# Editing a nanobody against spermidine synthase

Target, spermidine synthase (possibly a single domain): MKAEIFESKFWISETNAAVLKSETEILLLKSGFQIVGFTEHYFQPQGFTCVWLLAESHCAIHTFPEKNKSYILLNSCNSEYNKLFQNYFQHSFICL

Starting nanobody: QVQLVESGGGLVQAGGSLRLSCAASGSTSSIYYMGWYRQAPGKQRDFLAVIFDDGDEVYADSVKGRFTISRDNAKNTAYLQMNSLKVEDTAVYYCAAVLRRNLGAHYWGQGTQVTVSS

A model of the two together, with the target as the first chain:
Amino acid sequence: MKAEIFESKFWISETNAAVLKSETEILLLKSGFQIVGFTEHYFQPQGFTCVWLLAESHCAIHTFPEKNKSYILLNSCNSEYNKLFQNYFQHSFICL
Amino acid sequence: QVQLVESGGGLVQAGGSLRLSCAASGSTSSIYYMGWYRQAPGKQRDFLAVIFDDGDEVYADSVKGRFTISRDNAKNTAYLQMNSLKVEDTAVYYCAAVLRRNLGAHYWGQGTQVTVSS
């Protein structure tokens, strides 16, 4: 199998960590990804980073509450799941 | 402007079943998904299952195979069938609805207590 990397990248206006965690996980699962790990960190005085480890992929979120925006990155080897995620995510969040 | 009313909570023995209902009213045509979350004392509110407007169902690993979400579109009502209940399923269960292009704004029900006794 030839390995290719596909990316979905978004700046969005949502910065609430709990919302971003639950909604992004729901959309990853809806897109067909298998989640095999998760790690997170809350920064002081503010800011949040998390990463889902997916089968042959990963998804990361970085929040910047001071700038009222967050960054979402999905890298995956599955073109179809990546396209589904991009479509679902754009219908769910206001992308900047 | 969506209102959610939950029902069906209660006390049940371990291994038993319960079915929760959540009736939605108001501007229901804009709902992207309805779902169920729960919160045990001292813990964060966690998603359990959601059902999308296209019929897709998504489950948290912790309940997959035991819980089933469904929706009656004519009644704008979502259901959570909970089987093989365990003591650790004891929590307040919340219905949620999320509108298209506004995932930051959940509409929540009042919560219904589910208590599983050993």
């Amino acid at each position: 199998m030839k390995a290719e990397i596909f990316e979905s990248k978004f700046w969005i206006s949502e910065t609430n960590a709990a919302v971003l965690k639950s909604e992004t996980e729901i959309l990853l699962l809806k897109s067909g990804f298998q989640i095999v790990g998760f790690t997170e960190h809350y920064f002081q005085p503010q800011g949040f980073t998390c990463v889902w480890l997916l089968a042959e992929s990963h998804c990361a979120i970085h929040t910047f509450p001071e700038k009222n925006k967050s960054y979402i990155l999905l890298n995956s080897c599955n073109s179809e799941y990546n396209k589904l995620f991009q479509n679902y995510f754009q219908h769910s969040f206001i992308c900047l | 402007q969506v209102q959610l009313v939950e029902s069906g909570g209660g006390l049940v023995q371990a291994g038993g079943s319960l079915r929760l209902s959540c009736a939605a009213s108001g501007s229901t045509s804009s709902i992207y998904y309805m779902g169920w979350y729960r919160q045990a004392p001292g813990k964060q509110r966690d998603f359990l299952a959601v059902i999308f407007d296209d019929g897709d169902e998504v489950y948290a690993d912790s309940v997959k195979g035991r819980f089933t979400i469904s929706r009656d579109n004519a009644k704008n009502t979502a259901y959570l069938q909970m089987n093989s209940l365990k003591v650790e399923d004891t929590a307040v269960y919340y219905c949620a609805a999320v509108l298209r292009r506004n995932l930051g704004a959940h509409y929540w029900g009042q919560g219904t207590q589910v208590t599983v006794s050993s």

The starting nanobody covered two patches of the target. One was a helix bearing acidic Glu23 and Glu25, hydrophobic Ile26, Leu27 and Leu29, and basic Lys30. The other, Gln90 to Phe93, ran from a helix into a loop and met CDR3, the nanobody's third binding loop.

All structures and effects on binding were computed, not measured. Numbering is sequential along each chain rather than by an antibody scheme, and residues below belong to the binder unless assigned to the target.

## Trial 1

V50I enlarged a valine resting against target Ile26, and R100Y replaced an arginine that grazed target His91. According to the structural model, the pair greatly decreased binding, so the starting sequence remained the working design. No reliable complex emerged to explain why, though isoleucine may have crowded the helix.

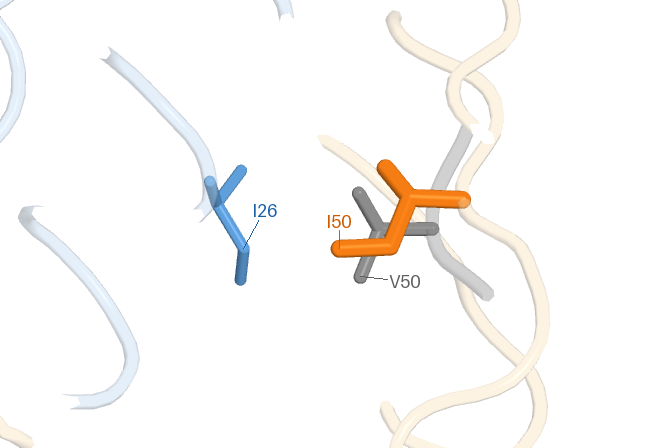
V50I is shown beside target Ile26, with the old side chain gray, the new one orange and the target blue. The close-ups each come from a single predicted structure, whose polar contacts are dashed; the text follows the consensus of the predictions, so the two can differ.

## Trial 2

Y33D removed a tyrosine hydrogen-bonded to target Glu23, while R101P replaced an arginine bonded to the backbones of target Gln90 and His91. With these edits, the nanobody likely ranked far below the working design, and both were dropped. Its placement was uncertain, but aspartate could have repelled the glutamate, and proline cannot donate a backbone hydrogen bond.

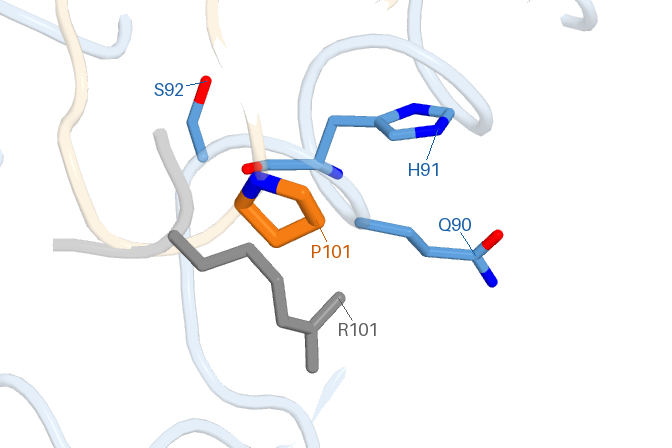
R101P is shown with target Gln90, His91 and Ser92.

## Trial 3

Y33G stripped away the ring facing target Glu23, and L103Y enlarged a leucine touching target Glu23, Ser92 and Phe93. Predicted binding was severely impaired, and neither edit was kept. No dependable structure resulted; a cavity at position 33 and crowding at 103 were both plausible causes.

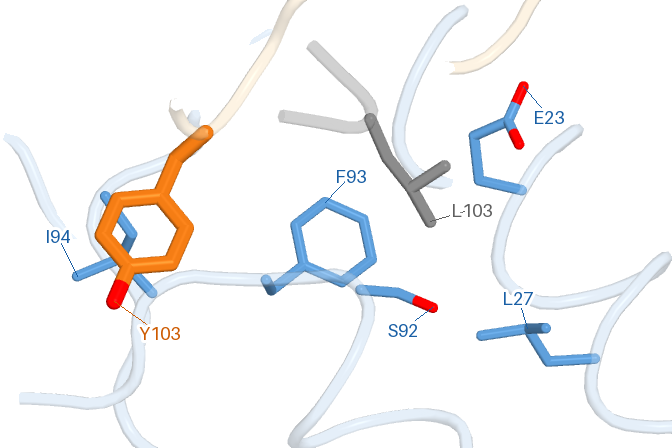
L103Y is overlaid on the earlier pose near target Glu23, Ser92 and Phe93.

## Trial 4

Y33F removed the hydroxyl bonded to target Glu23. L103P replaced the leucine that touched target Glu23 and Phe93 and shared a backbone hydrogen bond with target Ser92. This pair tended to improve modelled binding, and both edits entered the working design.

Phe33 lay against target Glu23 and Ile26, and Pro103 against target Phe93 and Ile94. Tyr32 gained a hydrogen bond to the backbone of target Tyr88 and contact with target His91 and Ser92. The new packing, perhaps with a stiffer CDR3, apparently outweighed the hydrogen bonds lost at both edited positions and between Arg101 and target Gln90.

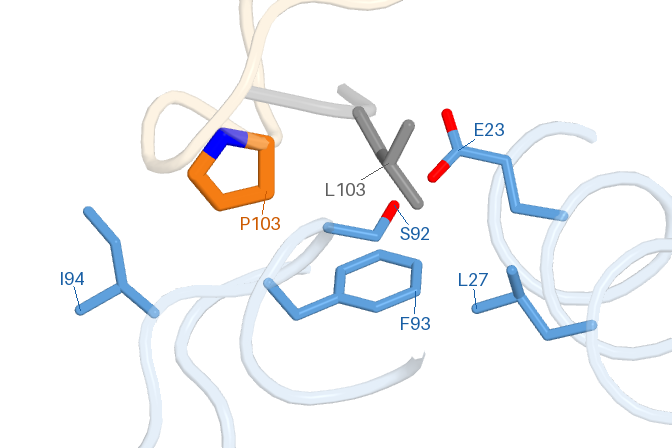
L103P is shown with target Glu23, Ser92, Phe93 and Ile94.

## Trial 5

F52W enlarged the ring lying across target Ile26, Leu27 and Lys30. H106N replaced a histidine that touched target Val19 and hydrogen-bonded to target Glu23. The model indicated a steep decrease in binding, and the edits were discarded. It could not place this variant reliably, but tryptophan may have fitted poorly, or asparagine fallen short of the glutamate.

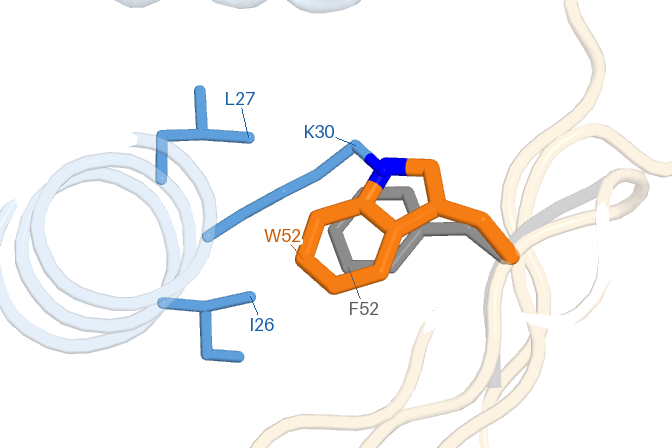
F52W is overlaid on the earlier pose near target Ile26, Leu27 and Lys30.

## Trial 6

F33Y returned a hydroxyl to the ring touching target Glu23 and Ile26, while V50I enlarged the valine beside target Ile26. The variant likely ranked far below the working design, which stood unchanged. There were no trustworthy contacts to inspect. V50I had now appeared in two large setbacks, making it a suspect, although it was never tested alone.

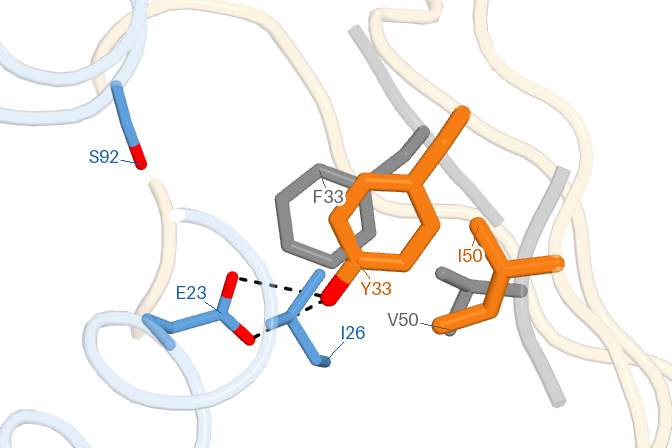
F33Y and V50I are shown with target Glu23, Ile26 and Ser92.

## Trial 7

V58G deleted a side chain touching target Leu29 and Lys30, and P103A removed the ring against target Phe93 and Ile94. Computed binding was greatly impaired, and both were rejected. The geometry was unresolved, but each edit removed hydrophobic surface and freed the backbone, which could have loosened the hold on both patches.

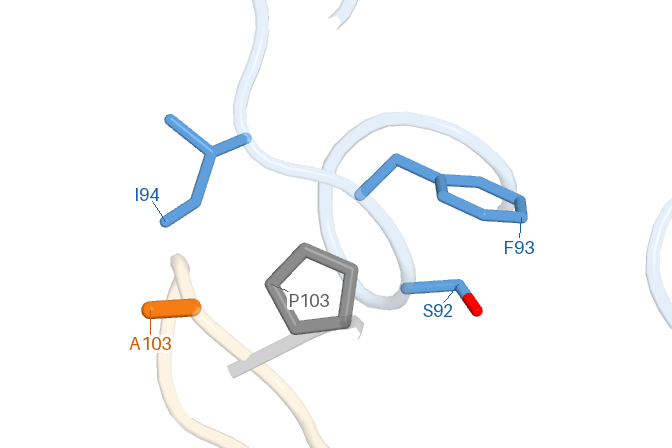
P103A is overlaid on the earlier pose near target Ser92, Phe93 and Ile94.

## Trial 8

F52L replaced the ring over target Ile26, Leu27 and Lys30, and V98A trimmed a valine touching target Glu23. Together they tended to worsen predicted binding sharply and were set aside. No convincing complex was found; the smaller side chains may have left gaps along the helix.

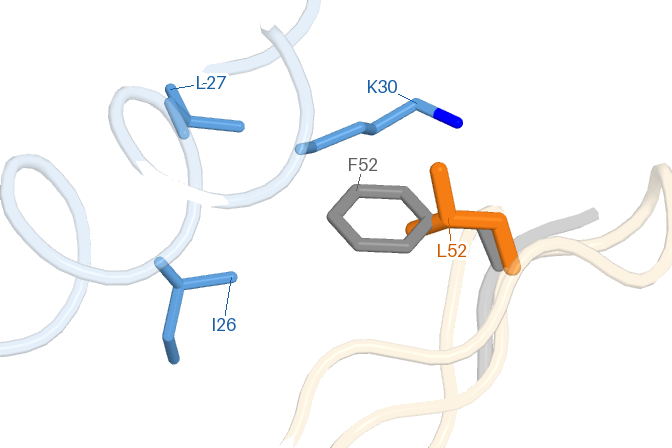
F52L is overlaid on the earlier pose near target Ile26, Leu27 and Lys30.

## Trial 9

V98L lengthened the valine against target Glu23. H106R replaced the histidine that hydrogen-bonded to that glutamate and touched target Val19. According to the structural model, binding increased, and both edits joined the working design.

Arg106 formed salt bridges with target Glu14 and Glu23, while Leu98 reached target Ser92 as well as Glu23. Arg100 gained a hydrogen bond to target His91, and Tyr32 lost contact with target Ser92. A long, positive side chain probably suited this acidic patch, though leucine's extra reach may also have contributed.

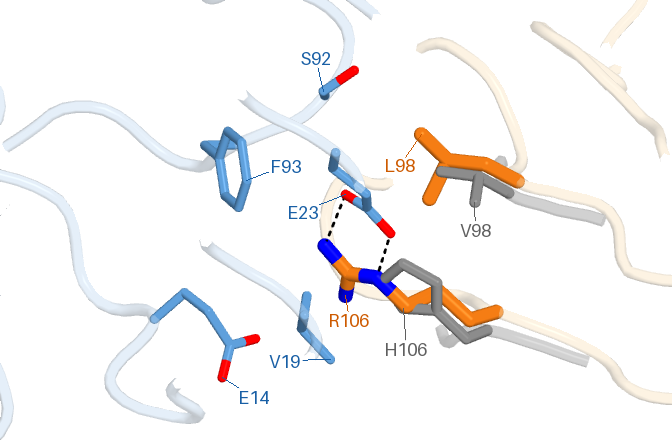
H106R and V98L are shown with target Glu14, Val19, Glu23 and Ser92.

## Trial 10

F33Y added a hydroxyl to a ring that by now touched only target Ile26, and R101S shortened an arginine just brushing target His91. With these edits, the nanobody likely ranked above the working design, and it took over that role.

Tyr33 and Tyr37 both hydrogen-bonded to target Glu23, while Ser101 made no lasting contact. In the framework, Gln44 met target Ala18, and the Phe47 backbone bonded to target Ser22. Phe52, Pro103 and Arg106 lost their contacts with target Leu27, Ile94 and Val19, respectively. Fuller hydrogen bonding around the glutamate may explain the gain. Tyrosine's return also deepened the suspicion of V50I in trial 6, although the surrounding sequence had changed.

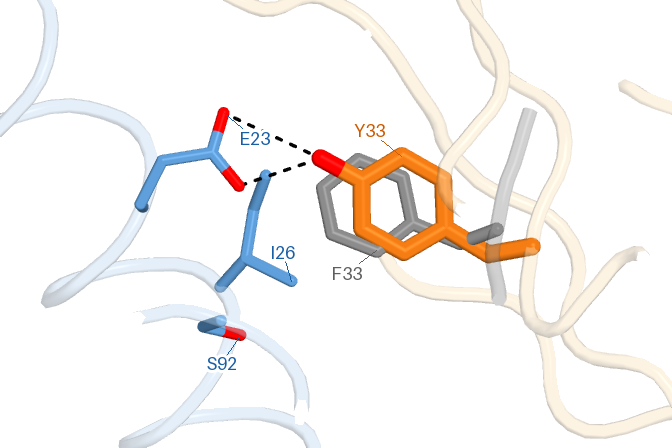
F33Y is shown with target Glu23, Ile26 and Ser92.

## Trial 11

D54E and D56Y changed the two aspartates that formed salt bridges with target Lys30. Predicted binding was impaired, so the aspartates stayed.

Glu54 kept its bridge, whereas Tyr56 merely leaned against the lysine. Tyr33 gained packing against target Glu23, but Tyr37 lost its hydrogen bond there, and Leu98 and Arg100 lost packing against target His91. Removing a negative charge beside the lysine was a plausible cost, alongside these more distant shifts.

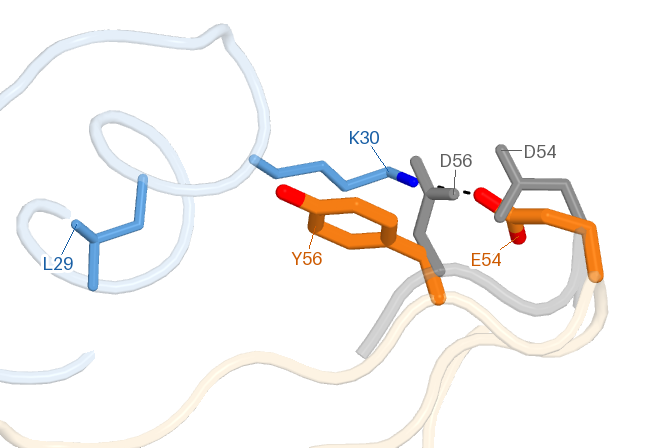
D56Y and D54E are shown with target Leu29 and Lys30.

## Trial 12

Y32L and L98I altered two residues resting against target His91. The pair tended to leave modelled binding about the same, and the working design was retained.

Leu32 touched target Tyr88 and His91, while Ile98 scarcely reached the target. Tyr33 gained packing against target Glu23 and Ile26, and Phe52 against target Tyr88, but Tyr37 lost its bond to target Glu23. The gains and losses seemingly cancelled.

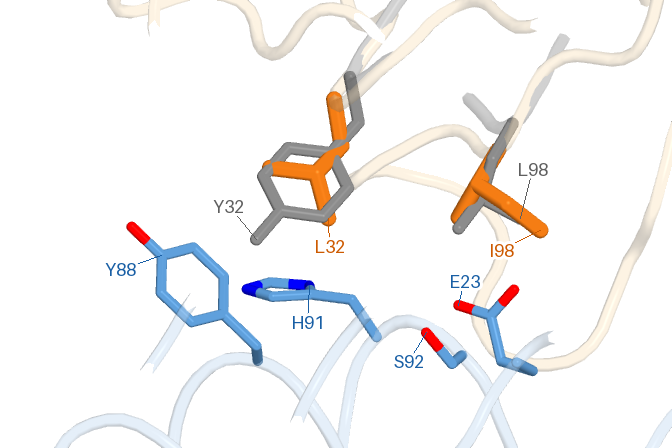
Y32L and L98I are shown with target Glu23, Tyr88, His91 and Ser92.

## Trial 13

Y32E put an acid in place of the ring against target His91, and G104L replaced a glycine sharing a backbone hydrogen bond with that histidine. The model predicted a large decrease in binding, and neither edit survived. With the arrangement uncertain, possible causes included a partly buried charge and too little room for leucine where the backbones met.

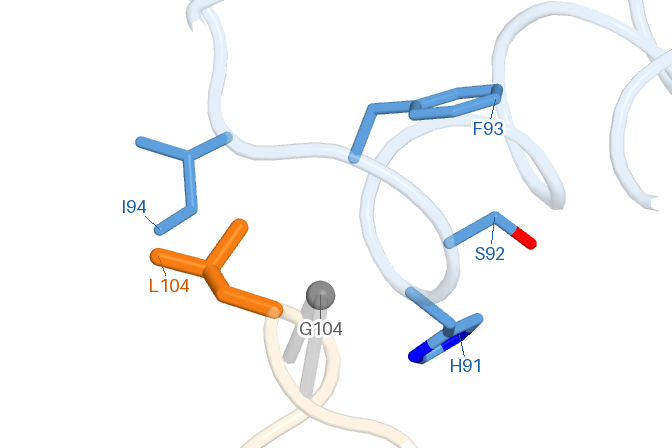
G104L is overlaid on the earlier pose near target His91, Ser92, Phe93 and Ile94.

## Trial 14

F52Q placed a polar amide where a ring had covered target Ile26 and Lys30. R106K replaced the arginine that bridged to target Glu23 and hydrogen-bonded to the backbone of target Ser92. The variant likely ranked far below the working design and was abandoned, with no clear binding geometry. Glutamine may have covered the hydrophobic surface poorly, and lysine, though still positive, may have been unable to engage both of arginine's partners.

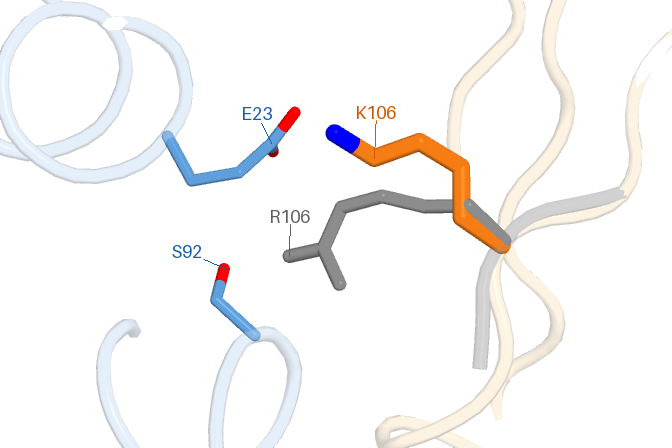
R106K is overlaid on the earlier pose near target Glu23 and Ser92.

## Trial 15

F52E replaced the same ring over target Ile26 and Lys30 with an acid, and D56E lengthened an aspartate paired with that lysine. Computed binding was severely impaired, and both were discarded. No reliable contacts were available, but every replacement of Phe52 had accompanied a large loss, suggesting that its size and hydrophobicity mattered more than another charge near the lysine.

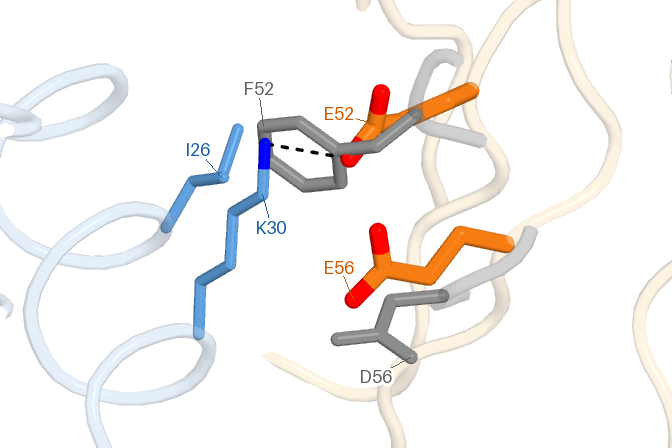
F52E and D56E are shown with target Ile26 and Lys30.

## Trial 16

Y32K exchanged the ring against target His91 for a positive side chain, and V50F put a ring in place of the valine against target Ile26. These edits tended to worsen predicted binding greatly and were not adopted. The model settled on no firm placement, but the result echoed earlier losses involving charge at position 32 or bulk at 50.

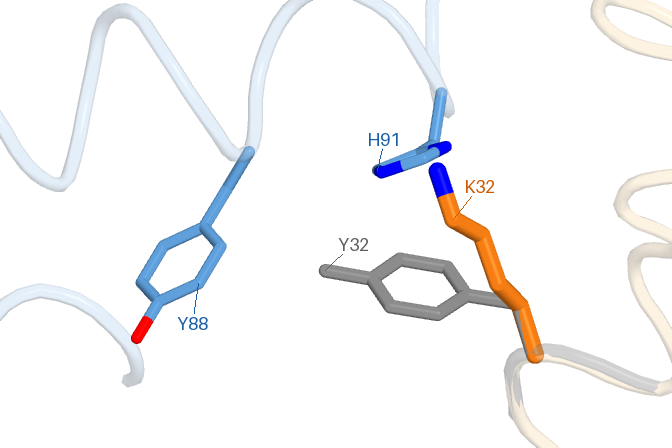
Y32K is overlaid on the earlier pose near target Tyr88 and His91.

## Trial 17

P103M replaced the proline now resting on target His91, and G104A added a methyl group to the glycine bonded to that histidine's backbone. According to the structural model, binding decreased, so the working design stood.

Met103 touched target Ile94 and Ala104 touched target Ser92, but the backbone bond disappeared. Leu98 lost contact with target His91 and Phe47 with target Ser22, although Tyr33 gained packing against target Glu23. The proline–glycine pair had probably shaped the loop for a close approach to the histidine.

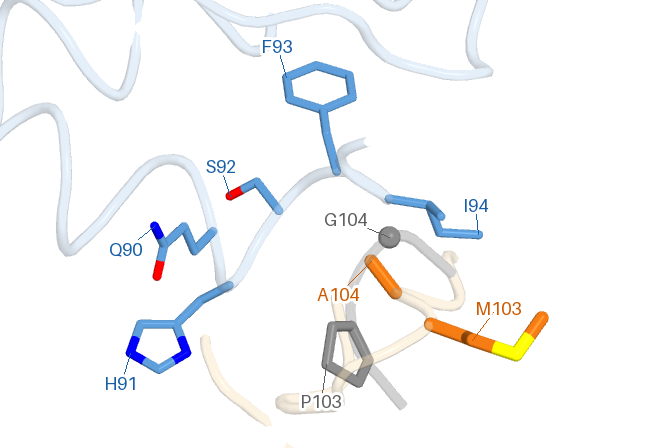
G104A and P103M are shown with target His91, Ser92 and Ile94.

## The final design and what the target favored

The best design came from trial 10 and was predicted to bind far better than the start. It carried V98L, R101S, L103P and H106R, with position 33 back at tyrosine.

Final sequence: QVQLVESGGGLVQAGGSLRLSCAASGSTSSIYYMGWYRQAPGKQRDFLAVIFDDGDEVYADSVKGRFTISRDNAKNTAYLQMNSLKVEDTAVYYCAALLRSNPGARYWGQGTQVTVSS

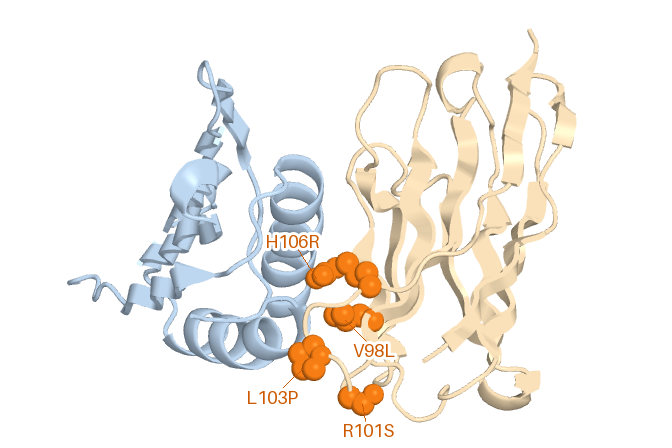
The whole final complex is shown with the target pale blue, the binder pale orange and side chains that differ from the start as orange spheres.

Because edits came in pairs, preferences at single positions remain inferences. Around target Glu23, the predictions favored hydrogen-bond donors and positive charge, supplied by Tyr33, Tyr37 and Arg106, although phenylalanine also served at 33. Along target Ile26, Leu29 and Lys30, they favored fitted hydrophobic cover from Phe47, Val50, Phe52 and Val58, with Asp54 and Asp56 balancing the lysine's charge. Framework Gln44 added hydrogen bonds to target Lys21 and Tyr42.

Around target His91, they favored uncharged packing from tyrosine or leucine at 32 and leucine or isoleucine at 98, a hydrogen bond from Arg100, and close approach by Pro103 and Gly104. Position 101 needed no steady contact.

The changes to avoid, on these predictions, were extra bulk at 50 or 104, charge at 32, loss of the ring at 33 or the acid at 56, and replacement of Phe52, Pro103 or Arg106.